# Nanobody edits against a HIT domain-containing protein

The target was a HIT domain-containing protein from Actinomycetes.

Target sequence: MLVDGCVFCQIVARRAPAQIIHEWPDALAIVPLQPVAPGHLLVLPVQHVRDFMADPAVTAAVALRAAEIAHRPCNLIASAGGAATQTVWHLHLHVVPRRSGDGLALPWSGSPEPAPAGGEEPDHG

Starting nanobody, numbered sequentially along the chain: EVQLVESGGGVVQPGGSLRLSCVASRITLGESNNAWYRQTPGNQRDWLATILRSGNTYYADSVKGRFTVSRDNAKNTVYLQMNSLRPEDTALYYCRDLTGNYWGQGTLVTVSS

In silico complex, binder last:
Amino acid sequence: MLVDGCVFCQIVARRAPAQIIHEWPDALAIVPLQPVAPGHLLVLPVQHVRDFMADPAVTAAVALRAAEIAHRPCNLIASAGGAATQTVWHLHLHVVPRRSGDGLALPWSGSPEPAPAGGEEPDHG
Amino acid sequence: EVQLVESGGGVVQPGGSLRLSCVASRITLGESNNAWYRQTPGNQRDWLATILRSGNTYYADSVKGRFTVSRDNAKNTVYLQMNSLRPEDTALYYCRDLTGNYWGQGTLVTVSS
């Protein structure tokens, strides 16, 4: 079911432009407008669901599709709610390719501030 | 009506090469996202490669390093260069315009000694 205020629904219906990599019967892979890394993709269901908790069966299908298209090494990230940075209320999974030294932070990987000149990162040996 | 026509399929030995072509009418391929797919005897249609309007390319793991997608905007044609072909590459190969969601009719590739 299309939702008129949802940009992802409009992309699925081909009523809004997107850089579409691939479409399955139940999902779509697109390049985000502002990728954070080369190869960054969004995988989203054709069906409109708000987030990864709203319909777990849809989430499972989208995760399967994300796993089919992703290349190692990468992170698979889903966000639910504005505090988690969700801005489009249609489920989408980020496939974020990773490389050593790429500078992309994860919740457990460090400080949000830039490393100070001569700053001491945790010494892991 | 939009038409996509694949060509270049045929019989080739393992380790050989083929170049497939997809010529479009009534749409401009350089302004769209174009992809190649194949359908194996198990009746699965598998994604292989995509070239975006920008020219950026993406590949399935099974063909990365062996297949190359490219586009010639002057000829309104998308290509799939297939190298190091294996018997498991035997399939019906389709091009697809993802922007308008159009499919071609397919061209058969057989990899056999």

All structures and binding outcomes were computational predictions, and none was measured.

## Y59N, L98F, N101R

In the starting design, the first reference, binder Y59 and L98 formed backbone hydrogen bonds to target H71 and R14, respectively. L98 also touched target I20, I21 and H22, and N101 lay against target R14. After these edits, predicted affinity fell sharply. No reliable pose emerged to suggest why, and the edits were dropped.

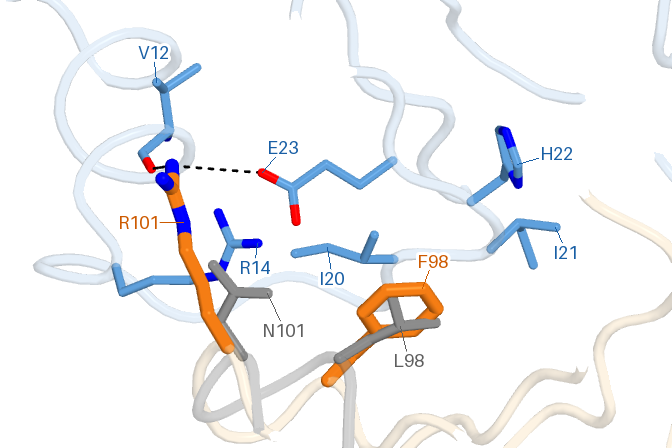
L98F and N101R near target R14 and I20–E23, with old side chains gray, new ones orange and target residues blue. Throughout, dashed lines are the polar contacts of just the one model drawn; the description keeps to bonds found in a majority of the models.

## N33S, R53S, N101R

Binder N33, in CDR1, bonded to the target A18 backbone and touched Q19. Binder R53 had no steady partner, and N101 touched target R14. The computed verdict was strongly stabilizing for binding, and this mutant became the reference.

S33 bonded to the target I20 backbone. R101, in CDR3, bonded to the target V12 backbone and formed a salt bridge with target E23, plausibly offsetting repulsion from R14. N101R had also appeared in the previous mutant, so it could not take sole credit.

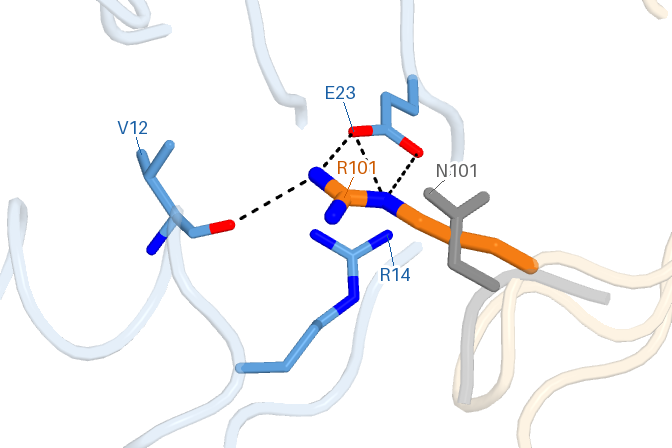
N101R beside target V12, R14 and E23.

## L52Y, Y58N, L98I

In CDR2, L52 touched target Q19, and Y58 covered target I21, V31 and G39. In CDR3, L98 met target I20 and H22. Versus the reference, this mutant was predicted to be much weaker. Its placement was uncertain, but losing the Y58 ring may have uncovered a hydrophobic patch.

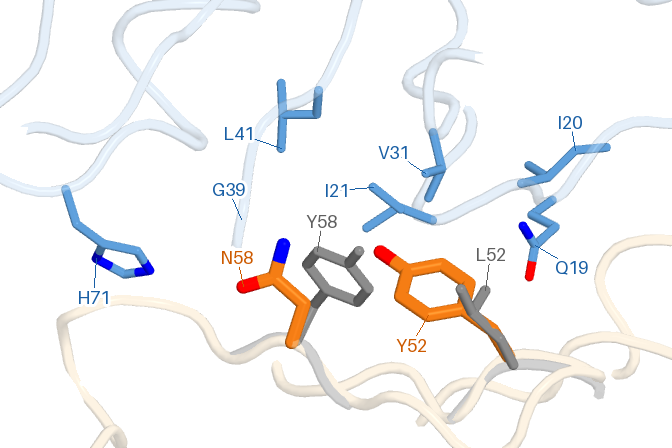
L52Y and Y58N overlaid on the reference pose near target Q19, I21 and V31.

## S33A, S54D, L98F

Binder S33 bonded to the target I20 backbone, S54 grazed target Q19, and L98 touched target I20 and H22. Under these edits, modelled binding was far worse. No dependable pose resulted, and removal of the S33 hydroxyl was only one possible cause.

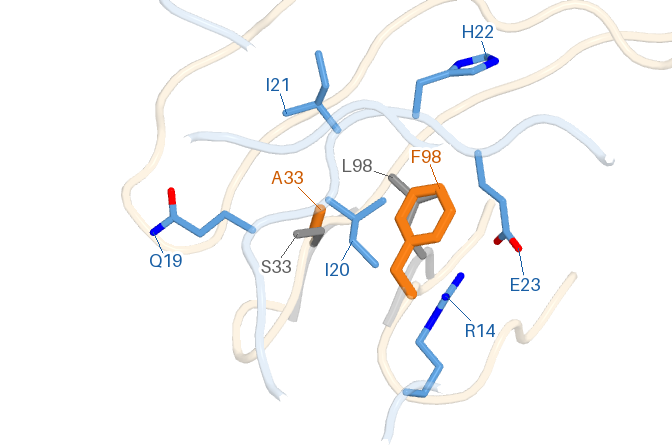
L98F and S33A near target R14 and Q19–E23.

## Y58G, L98T

Y58 rested on target I21, V31 and G39, and L98 on target I20 and H22. The pair amounted to a predicted downgrade. The binder adopted a different pose, with T98 meeting target D26 and A61 and G58 lacking steady contact. Shrinking both side chains probably removed the packing that held the earlier orientation.

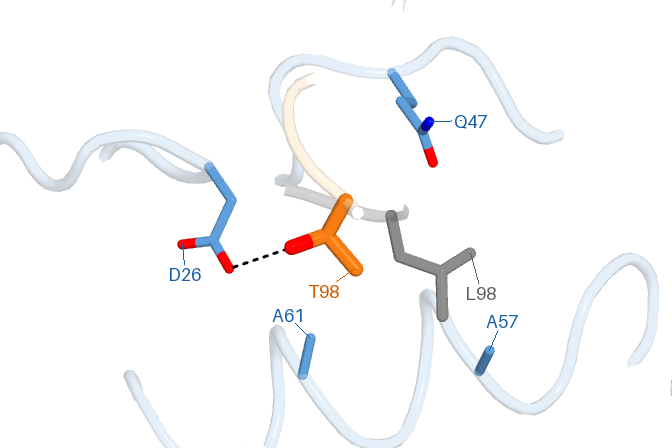
L98T near target D26 and A61, with the reference overlaid on the new pose.

## L52F, Y59W, L98M

L52 touched target Q19, while the Y59 and L98 backbones bonded to target H71 and R14. After these edits, the binder lost predicted affinity. Both bonds persisted, and F52 additionally reached target I20, I21 and V31, so the contacts did not explain the loss.

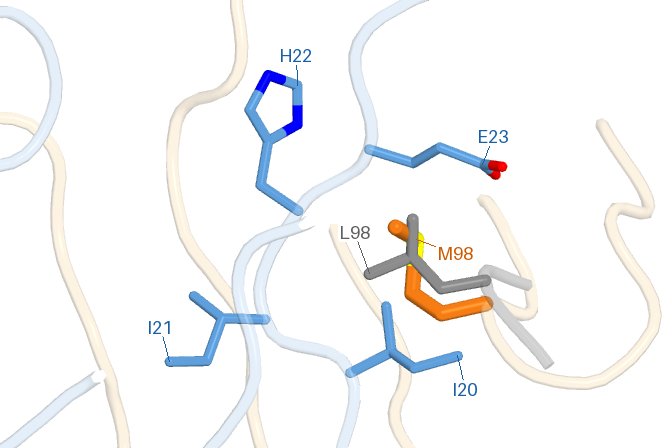
L98M beside target I20–E23.

## S33E, Y59R, R101L

S33 bonded to target I20, the Y59 backbone bonded to target H71, and R101 paired with target E23. The edits were computed to be strongly destabilizing for binding. The mutant could not be placed reliably. Leucine could not supply the salt bridge, and glutamate may have been too long for position 33.

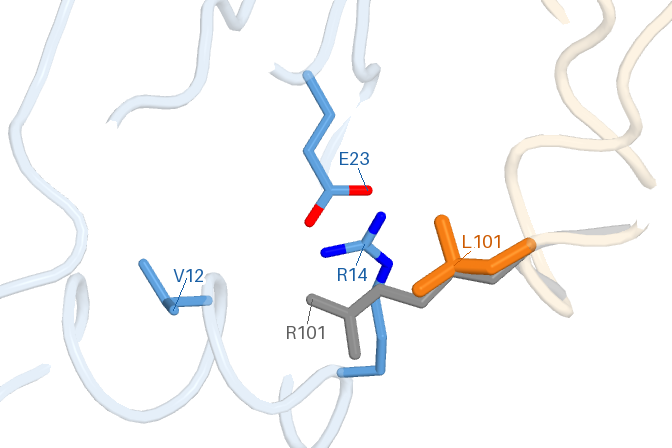
R101L overlaid on the reference pose near target V12, R14 and E23.

## Y58F, L98Y

Y58 covered target I21, V31 and G39, and L98 touched target I20 and H22. Versus the reference, the mutant was the weaker predicted binder. F58 kept the same partners, and Y98 added a bond to the target E23 backbone. Binder R96 now lay near the likewise positive target R14, but the contacts offered no clear explanation.

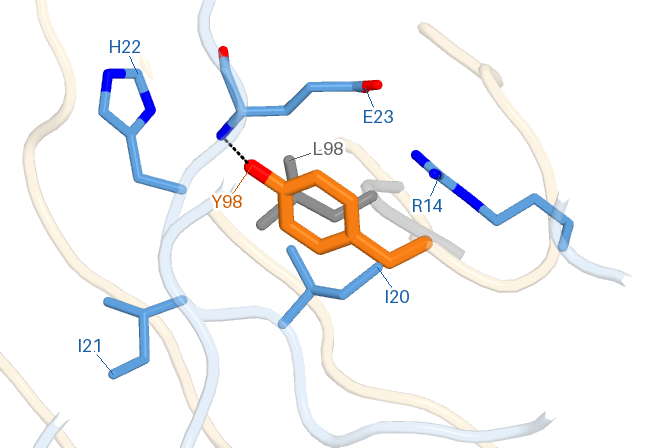
L98Y beside target R14 and I20–E23.

## L52I, Y59F

L52 touched target Q19, and the Y59 backbone bonded to target H71. Under these edits, predicted binding was better, and the mutant became the reference. Both contacts remained, and binder W47, in the framework, gained a hydrogen bond to the target I21 backbone. These conservative edits may have subtly improved how the binder sat.

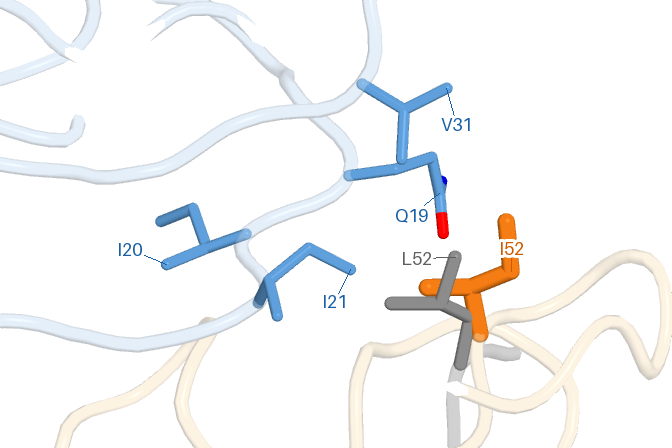
L52I near target Q19–I21 and V31.

## I52L, S54N, L98Q

I52 touched target Q19, S54 had no steady partner, and L98 lay across target I20–H22. Together, the edits were a modelled downgrade. Q98 bonded to the target I21 backbone but kept only I20 as a packing partner. A polar amide may have suited this surface poorly, although undoing L52I could also have contributed.

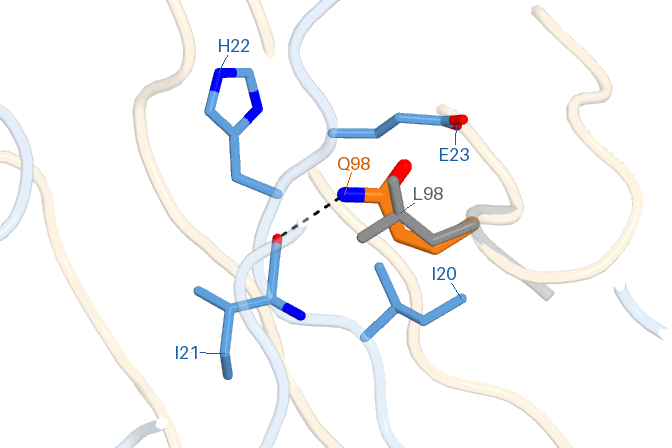
L98Q beside target I20–E23.

## S33F, I52L, R101D

S33 bonded to target I20, I52 touched target Q19, and R101 paired with target E23. After these edits, predicted affinity dropped steeply. No trustworthy pose was found. Aspartate would be expected to repel target E23, and phenylalanine may have crowded the space that serine had occupied.

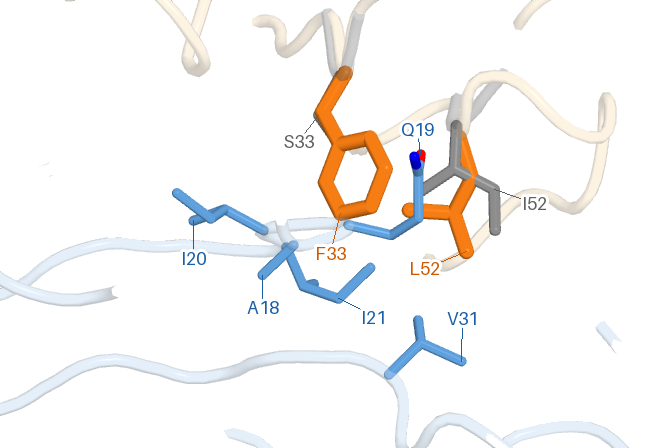
S33F and I52L overlaid on the reference pose near target A18–I21 and V31.

## I52F, F59L, L98F

I52 touched target Q19, the F59 backbone bonded to target H71, and L98 covered target I20–H22. The computed verdict was roughly neutral for binding, and the reference stood. L59 and F98 preserved their predecessors' contacts. F52 reached target I21 and V31 while binder Y58 lost V31, suggesting that packing had mostly been redistributed.

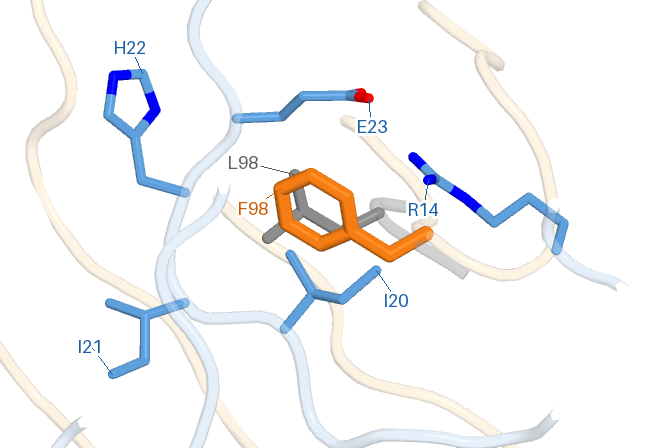
L98F near target R14 and I20–E23.

## Y58D, R96N

Y58 covered target I21, V31 and L41, and R96 formed a salt bridge with target E23. Versus the reference, the mutant was predicted to bind far more weakly. It had no convincing pose, plausibly because one edit brought charge to a hydrophobic patch while the other removed an ion pair.

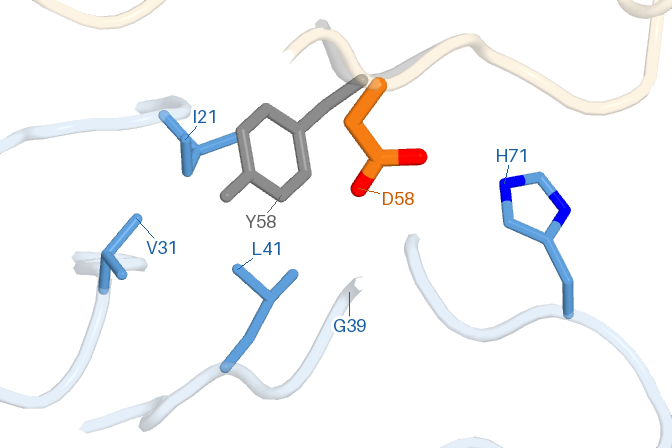
Y58D overlaid on the reference pose near target I21, V31 and L41.

## T50D, Y58N

T50, in CDR2, touched target I21 and bonded to its backbone, while Y58 covered target I21, V31 and L41. Under these edits, modelled binding was much worse. The pose was unresolved, but two strongly polar side chains probably matched these aliphatic residues poorly.

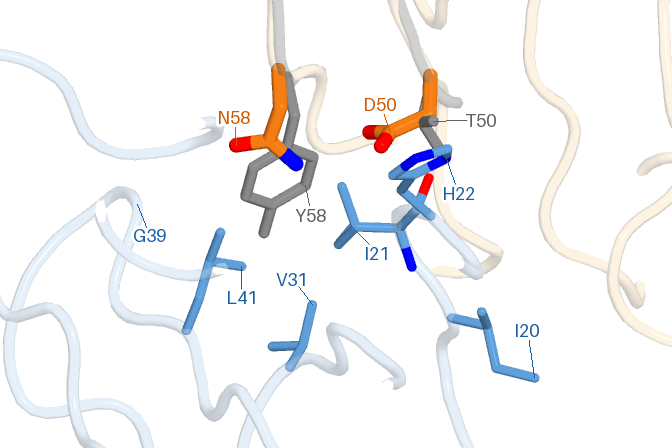
Y58N and T50D overlaid on the reference pose near target I21, V31 and L41.

## S33T, T99N

S33 bonded to the target I20 backbone, and the T99 backbone bonded to target R14. The pair represented a downgrade in predicted binding. N99 added a bond to the target A18 backbone, whereas T33 touched target I20 without bonding to it. Threonine's extra methyl may have misaligned the hydroxyl.

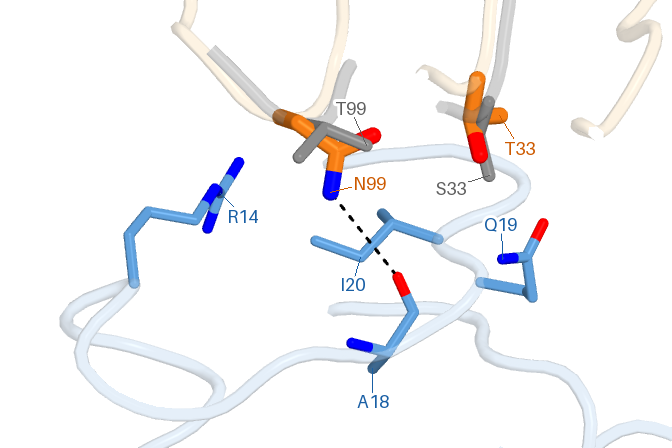
S33T and T99N near target R14 and A18–I20.

## L29F, F59G, L98F

L29, in CDR1, had no steady partner, the F59 backbone bonded to target H71, and L98 covered target I20–H22. After these edits, the binder gained predicted affinity and became the reference. G59 and F98 kept those contacts, F29 made no lasting one, and binder I52 reached target V31. The contacts did not single out a cause, and L98F had also appeared in neutral and much poorer mutants.

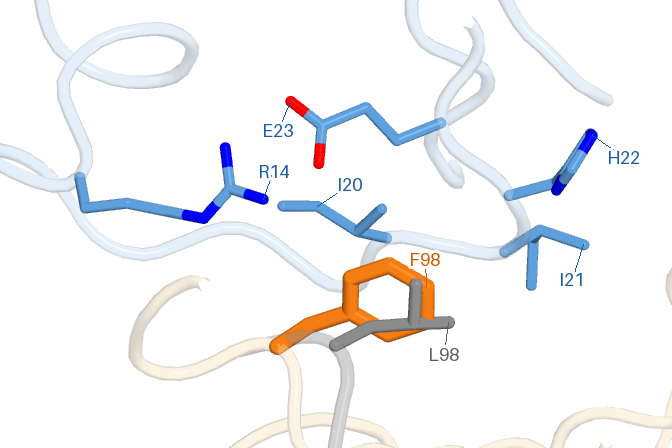
L98F alongside target R14 and I20–E23.

## L29F, N33S, L52I, R53S, Y59G, L98F and N101R combined

The best design carried these seven edits and was predicted to bind far better than the start, with a confidently modelled interface.

Final sequence: EVQLVESGGGVVQPGGSLRLSCVASRITFGESSNAWYRQTPGNQRDWLATIISSGNTYGADSVKGRFTVSRDNAKNTVYLQMNSLRPEDTALYYCRDFTGRYWGQGTLVTVSS

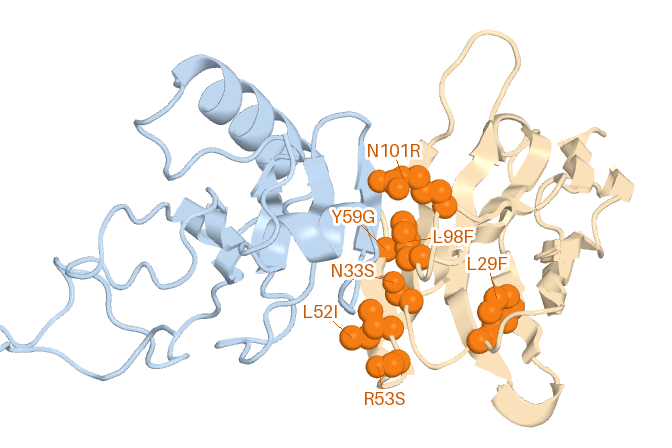
The final complex, with the target pale blue, the binder pale orange and side chains differing from the start as orange spheres.

The predictions favored hydrophobic cover and backbone hydrogen bonds along target Q19–E23. Binder W47, T50 and Y58 converged on target I21, with isoleucine at 52 nearby and leucine or phenylalanine at 98 across target I20–H22. A small serine at 33 bonded to the target backbone, and arginines at 96 and 101 paired with target E23. Binder position 59 held target H71 through its backbone and needed no ring. Framework W47, Y37 (on target H22) and D61 (on target H71) were never varied.

The predictions disfavored mutants with small, amide or acidic residues at 58, polar replacements at 98, aspartate at 50, bulk or a missing hydroxyl in place of S33, or loss of either arginine. Because the edits always came in groups, these preferences remained inferences, and extra contacts alone did not ensure better predicted binding.